The starting design is a nanobody of 117 residues with no reliably predicted position on its target, the adaptor-binding domain (PI3K-ABD) of human phosphatidylinositol 4,5-bisphosphate 3-kinase catalytic subunit delta. Every structure and verdict here reflects how a prediction model sees the interface, and none is a laboratory measurement.

Target sequence: ENQSVVVDFLLPTGVYLNFPVSRNANLSTIKQLLWHRAQYEPLFHMLSGPEAYVFTCINQTAEQQELEDEQRRLCDVQPFLPVLRLVARE

Starting binder: QLQLVESGGGLVQAGGSMRLSCAASGSVSNHWMGWHRQAPGKQRELVAAIKGDQALYDDSVKGRFTISRDNTKNTVYLQMNSLKVEDTAVYYCARLEVSGGYLKLYWGQGTQVTVSS

Structure prediction before any mutation:
């Protein structure tokens, strides 16, 4: 639908997922949706809970950026491309 | 080593059309490929991107620009119609490499597009 965007997700396990999310969803909600889908993918048992990970994107200056404020909406983050990579928190 | 070579830029009058090409040394079909532009004194900004049949456009170019690809030639195109002076910029082809949990963005050298009134 018009307010959704298809996003590529890259998990730390090397699994790729591709599905639509609302542009108005915050990152916390998107992570929950990702976890629901990821449970059916290979190597899910190797992941900790979703709180152990943070999204990264390529920002508008073409640099990788960790998205620590998970209450931000995807439309406000404005990633360079609709690709989010999940990495372990330090 | 991945190479991206842009062509097709030049001078054009406002209202005119121009097509940019980006020849890649590898496959374009499973990768985000895109066009970005940088006007003098401005940051580089996304113009359009394509992966498979999915295309994205900046609001300022919707309805005027069309991104497409030819997988047999490993080439991505940007058709620019109804050009405006504010479209003047260096246009860069880009490819996002996604491999094994790794993200890397590759750029071409850029091609100048100048739109005169």

Numbering runs sequentially along each chain, without an antibody scheme. Each candidate is made from the best design so far, the parent, and compared with it.

The first candidate, V98A, trims a side chain in the binder's CDR3 loop, where Val98 has no dependable contacts. By the model, it is probably less likely to bind. Its placement is also uncertain, so no contact explains the result, and the starting design remains the parent.

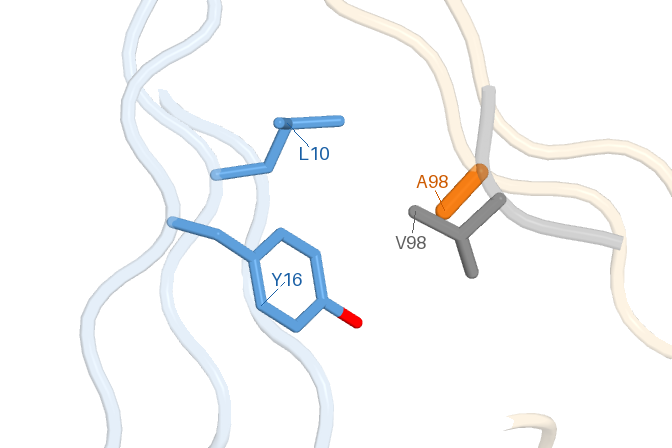
V98A is shown with the old side chain in gray, the new one in orange and the target's Leu10 and Tyr16 in blue. In every panel, a dashed line is a polar contact in that particular model; the text goes by what most predictions agree on, which may be fewer bonds.

L103Y puts an aromatic ring in place of a CDR3 leucine, again one with no assignable partner. Binding is probably less likely in the model's view. The nanobody still finds no definite site, which leaves the cause open, and Leu103 stays.

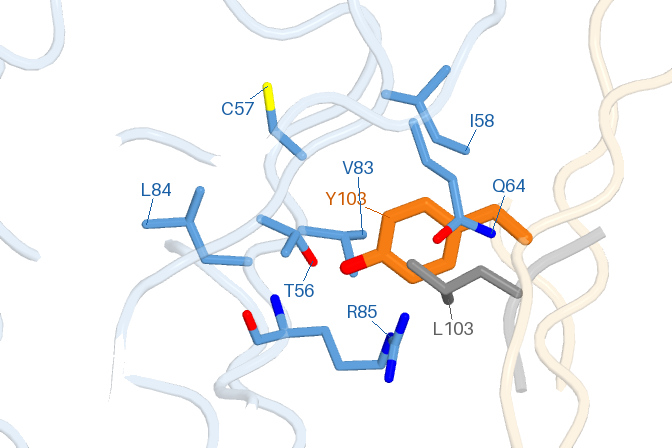
L103Y is shown near target residues including Ile58, Gln64, Val83 and Arg85.

L56R exchanges a CDR2 leucine, also without an established contact, for a long, positively charged side chain. The model finds this candidate more likely to bind, and it becomes the parent. Arg56 lies against the target's Pro82. Arginine combines a hydrocarbon stem with a tip that donates hydrogen bonds, a combination that may suit this target loop better than a purely nonpolar group.

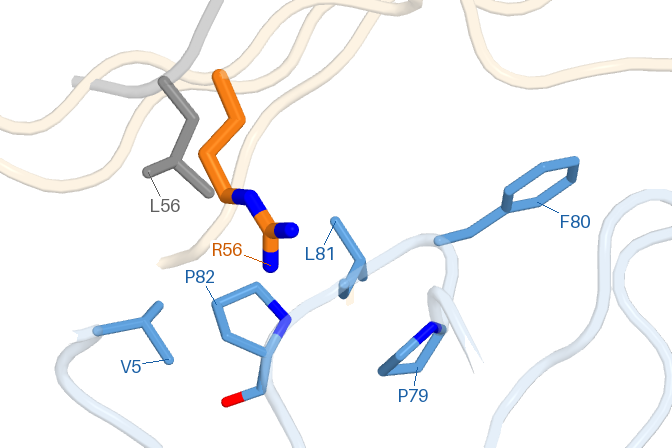
L56R is shown with the target's Val5 and the loop from Pro79 to Pro82.

Q54R+Y102E+L105F alters CDR2 and CDR3 together. In the parent, Gln54 has no consistent partner, Tyr102 grazes the target's Leu10 and Arg85, and Leu105 rests on its Ile58 and Ala62. Predicted binding becomes far more likely, and all three mutations are carried forward. Arg54 forms a salt bridge with the target's Asp8, lies against Val6 and hydrogen-bonds to that residue's backbone. Glu102 pairs with the target's Arg85, while Phe105 keeps the leucine's contacts and reaches Leu81. The binder's Asp58 and Leu46 backbone also gain hydrogen bonds to the target's Gln60. Matched charges and fuller nonpolar packing are both plausible causes, but no single mutation can take the credit.

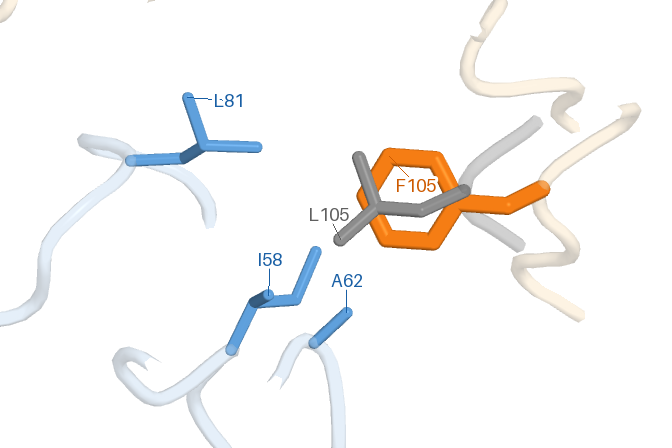
L105F is shown with the target's Ile58, Ala62 and Leu81.

W32Y changes a CDR1 tryptophan that hydrogen-bonds to the target's Asp8 and covers Leu81, Pro82 and Val83. The candidate is far less likely to bind, by the model, and is set aside. The nanobody no longer has a well-defined placement. Tyrosine is aromatic and can donate a hydrogen bond, but its single ring probably cannot span this patch as the indole does.

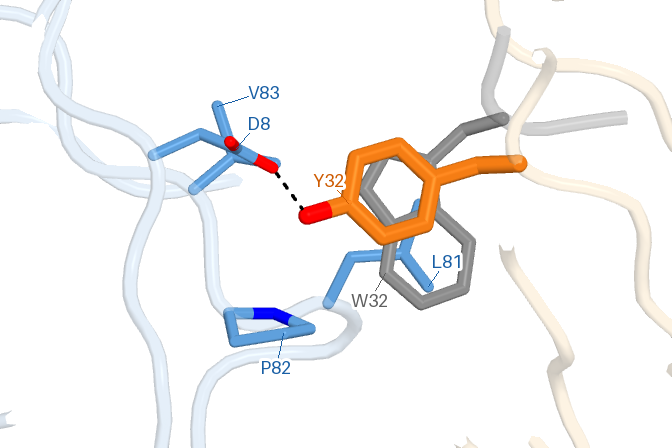
W32Y is shown with the target's Asp8, Leu81, Pro82 and Val83.

W32F+A49L+Y57L changes the same tryptophan along with two CDR2 residues: Ala49, which brushes the target's Phe80 and Leu81, and Tyr57, which just reaches Phe80. The model rates binding far less likely, and the parent stands. Here too the complex cannot be placed with confidence. Loss of the indole is a likely cause, given W32Y, although either new leucine could contribute.

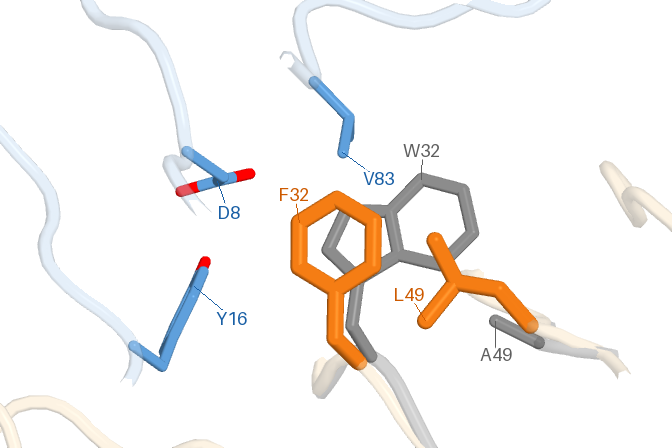
W32F+A49L is shown near the target's Asp8, Tyr16 and Val83, with the old binder laid onto the new pose.

V98P+K104R changes two CDR3 positions. Val98 sits against the target's Leu10 and Tyr16, whereas Lys104 makes no lasting contact. This pair is slightly more likely to bind in the prediction and is adopted. Pro98 touches the same two residues, Arg104 finds no regular partner, and the binder's Lys51 loses its hydrogen bond to Tyr16. Proline may steady the loop while preserving its packing, though the effects of the two mutations are not separated.

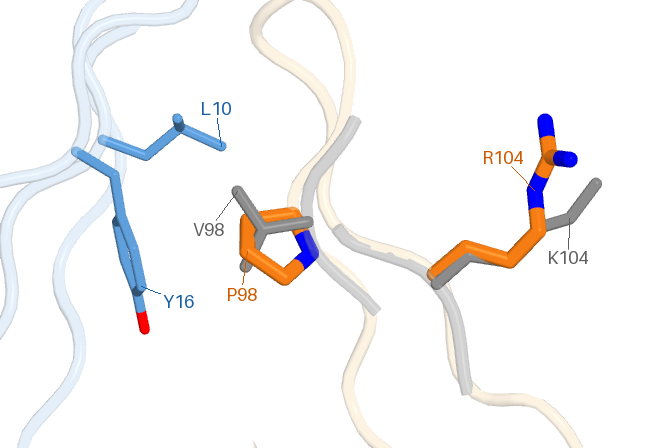
V98P+K104R is shown with the target's Leu10 and Tyr16.

P98I replaces that proline, which rests on the target's Leu10 and Tyr16, with a branched side chain. Modelled binding becomes less likely, so Pro98 is retained. Ile98 meets the same partners, and the binder gains contacts elsewhere, including the bond from Lys51 to Tyr16. However, Arg54 loses its salt bridge to the target's Asp8, and Arg56 leaves Pro82. This suggests that proline's backbone constraint influences how the wider interface seats.

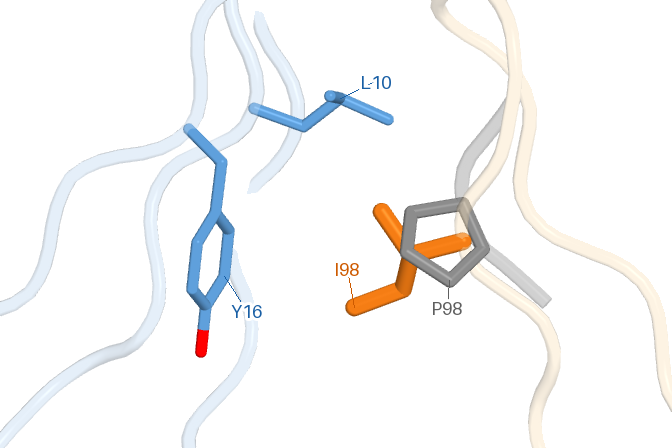
P98I is shown beside the target's Leu10 and Tyr16.

E97D shortens an acidic CDR3 residue that has no persistent contact with the target. The result is more likely to bind, by the model, and becomes the parent. Asp97 has no such contact either, and the binder's Leu46 loses touch with the target's Ala62. The contacts do not explain the gain, though an effect on loop shape is possible.

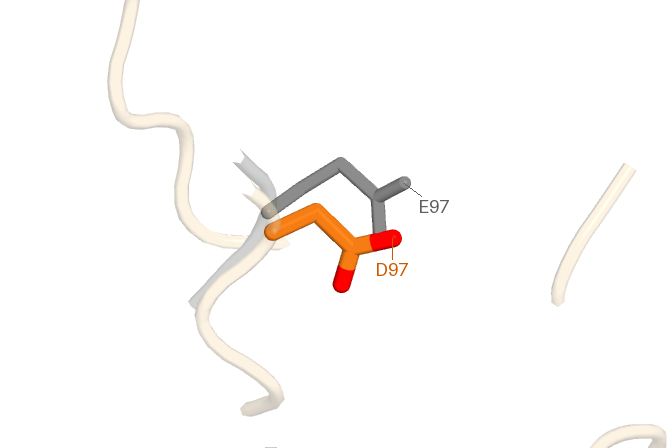
E97D is shown with no target residue close enough to draw.

R56L+F105L restores two starting residues. In this parent, Arg56 hydrogen-bonds to the backbone of the target's Pro79 and Phe80 and lies against Phe80 and Pro82, while Phe105 covers Ile58 and Ala62. The model judges the double reversion far less likely to bind, and it is dropped. Leu56 meets Leu81 and Pro82 but offers no side-chain hydrogen bonds, and Leu105 only skims Ala62. In the binder's framework, Gln43 loses contact with the target's Thr61, and Leu46 loses packing and a backbone hydrogen bond with Gln60. The shorter side chains seem to loosen the fit beyond their own sites, in unknown shares.

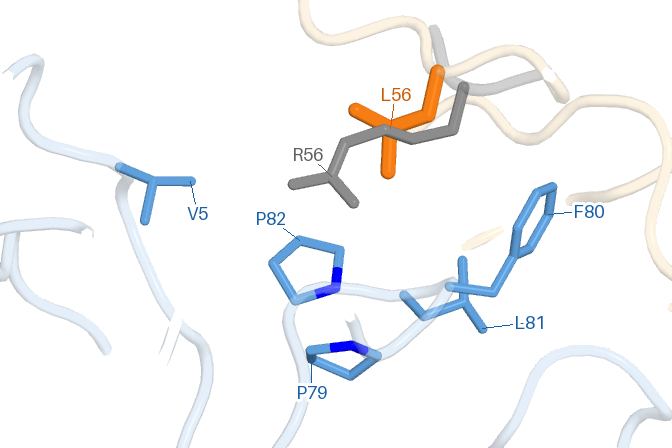
R56L is shown with the target's Val5 and Pro79 through Pro82.

D53Y+S99V replaces two small polar residues, in CDR2 and CDR3 respectively, neither of which regularly meets the target. Binding is slightly more likely according to the model, and both mutations pass into the parent. Tyr53 and Val99 also lack steady partners, so the small gain has no evident source in the contacts.

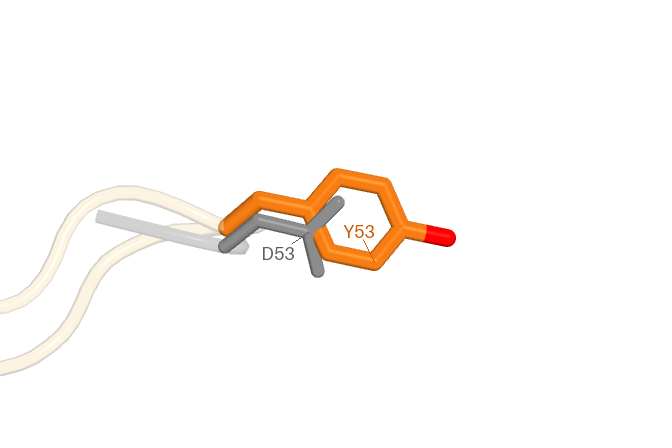
D53Y is shown with no target residue near enough to appear.

R56V+P98M changes the arginine bonded to the backbone of the target's Pro79 and Phe80, together with the proline on Leu10 and Tyr16. The candidate comes out less likely to bind in the model and is not kept. Val56 touches only Phe80. Met98 adds the target's Asp8 and Val83 to the proline's contacts, but the binder's Leu96 loses Val83 and its Leu103 loses a backbone hydrogen bond to Gln64. Methionine may displace useful neighbours, and valine may be too short for its site.

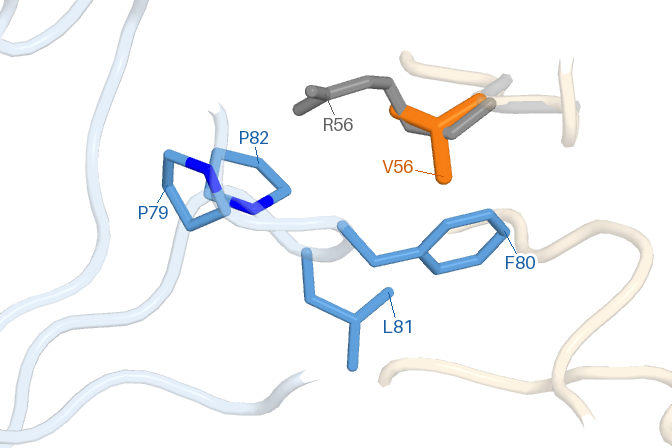
R56V is shown beside the target's Pro79, Phe80, Leu81 and Pro82.

G101N adds a side chain to a CDR3 glycine whose backbone hydrogen-bonds to the target's Arg85. By the model, this candidate is about as likely to bind as the parent, which stays. Asn101 keeps that bond and reaches the target's Pro12. Among other shifts, the binder's Gln43 gains a hydrogen bond to Glu63, while Trp32 loses its bond to Asp8 and its contact with Val83. The gains and losses may simply balance.

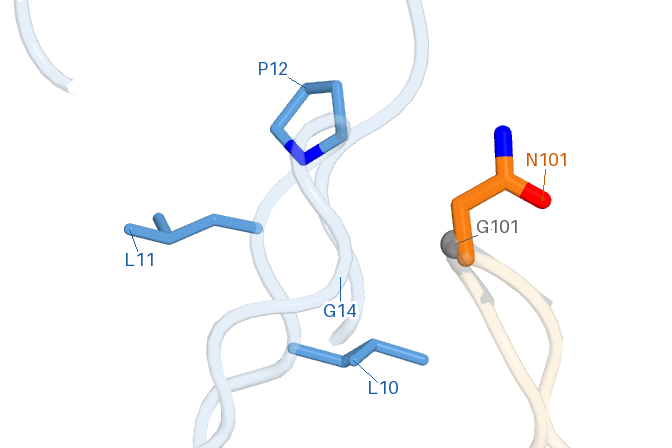
G101N is shown with the target's Leu10, Leu11, Pro12 and Gly14.

D58L+P98I+G101M alters the binder's Asp58, which hydrogen-bonds to the target's Gln60, along with the proline on Leu10 and Tyr16 and the glycine bonded to Arg85. The prediction makes binding less likely, and the parent is unchanged. Leu58 barely reaches Gln60 and Phe80, Ile98 keeps the proline's partners, and Met101 touches Thr13 without the bond to Arg85. Some contacts appear elsewhere, but the binder's Leu46 loses a backbone bond to Gln60. The lost polar contacts may matter, although P98I is unfavorable alone and could account for the decline.

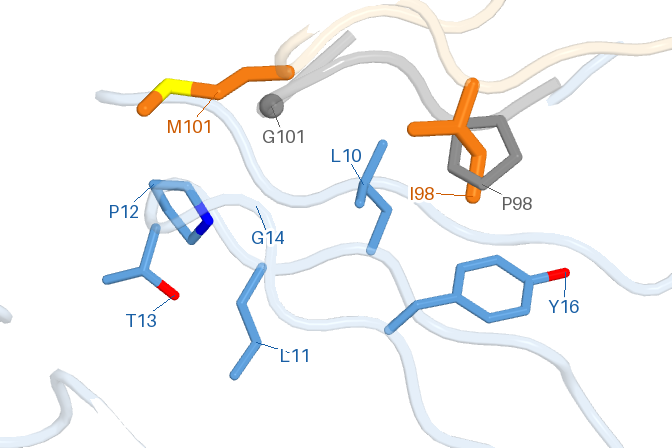
P98I+G101M is shown with the target's Leu10 through Gly14 and Tyr16.

R54Q+R56N+P98M puts neutral amides in place of two arginines, one engaging the target's Val6 and Asp8, the other Pro79, Phe80 and Pro82. It also replaces the proline on Leu10 and Tyr16. The model considers this combination less likely to bind, and none of it is retained. Gln54 makes only glancing contacts, Asn56 keeps just a hydrogen bond to the Phe80 backbone, and Met98 again extends to Asp8 and Val83 as the binder's Trp32 loses Val83. Shorter reach in CDR2 and crowding by methionine are both possible reasons.

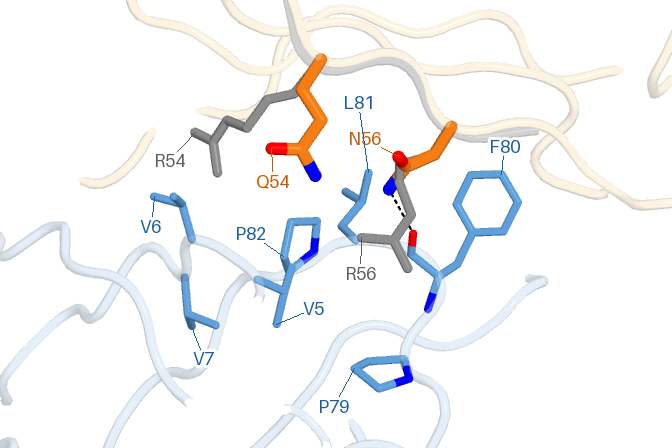
R54Q+R56N is shown with the target's Val5 through Val7 and Pro79 through Pro82.

R56K+P98M preserves the positive charge of the arginine at the target's Pro79, Phe80 and Pro82, and again changes the proline on Leu10 and Tyr16. Binding is less likely by the model, so the parent holds. Lys56 lies against Phe80 and Pro82 without the backbone hydrogen bonds. Met98 reaches Asp8 and Val83, and both Trp32 and Leu96 of the binder lose Val83. Charge alone may not substitute for arginine, but the accompanying methionine prevents a firm conclusion.

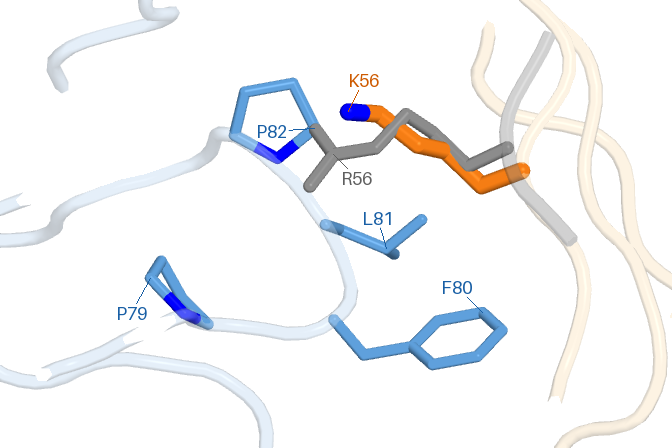
R56K is shown with the target's loop from Pro79 to Pro82.

R54F places an aromatic ring where arginine contacts the target's Val6 and forms a salt bridge with Asp8. The modelled likelihood of binding is about the same, and Arg54 is kept. Phe54 only grazes Val6, and Arg56 loses its bonds to the target backbone, while the binder's Asp58 and Leu103 gain packing against Gln60 and Gln64 respectively. The lost polar interactions thus appear dispensable here, perhaps because the new packing compensates.

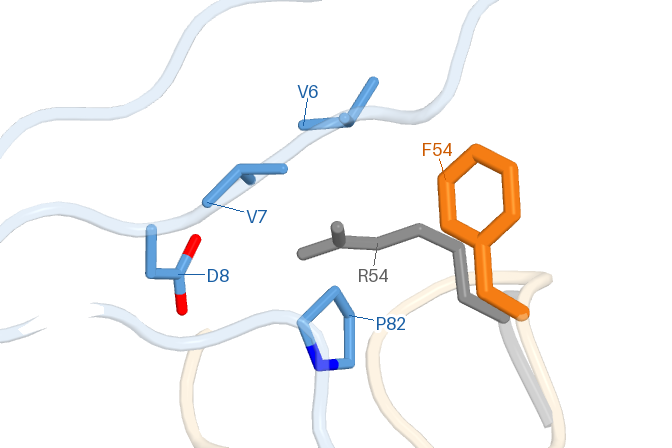
R54F is shown with the target's Val6, Val7, Asp8 and Pro82.

The best design overall is the parent established by D53Y+S99V, which carries D53Y+Q54R+L56R+E97D+V98P+S99V+Y102E+K104R+L105F. By the model, it is far more likely to bind than the starting design, and its interface is predicted with confidence.

Final binder: QLQLVESGGGLVQAGGSMRLSCAASGSVSNHWMGWHRQAPGKQRELVAAIKGYRARYDDSVKGRFTISRDNTKNTVYLQMNSLKVEDTAVYYCARLDPVGGELRFYWGQGTQVTVSS

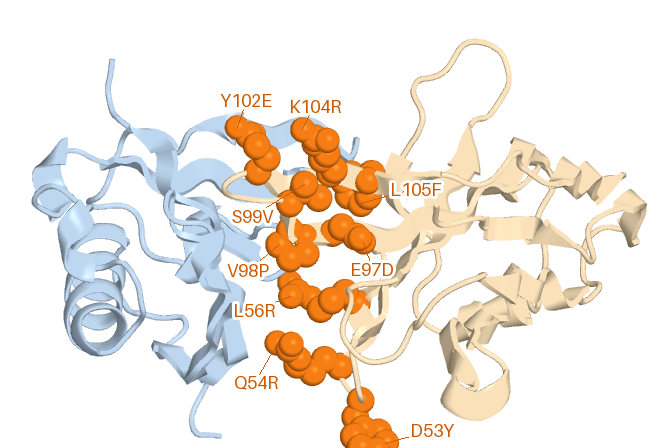
The whole final complex is shown with the target in pale blue, the binder in pale orange and the side chains that differ from the start as orange spheres.

The predictions favor a binder that covers this target's nonpolar patches and meets the polar groups beside them. The clearest preference is for tryptophan at binder position 32, over the target's Leu81, Pro82 and Val83. Arginine is favored at position 56, along the loop from Pro79 to Pro82, and proline at 98, against Leu10 and Tyr16. Phenylalanine at 105 appears to suit Ile58 and Ala62, although it is only tested alongside other mutations. The binder's Leu96 and Leu103 complete the packing around Val83, while its Asp58 and Leu46 backbone hold the target's Gln60.

Charge pairing is less clearly required. The binder's Lys51 and Arg54 both meet the target's Asp8, yet position 54 tolerates phenylalanine, and the Glu102 salt bridge is not among the final design's contacts. Aspartate is preferred to glutamate at 97 despite having no steady target partner. The predictions argue against smaller rings at 32 and isoleucine at 98 and, from combined mutations only, against methionine at 98 or valine, asparagine and lysine at 56. They give no reason to add contacts at one position if doing so unseats the residues that already carry the interface.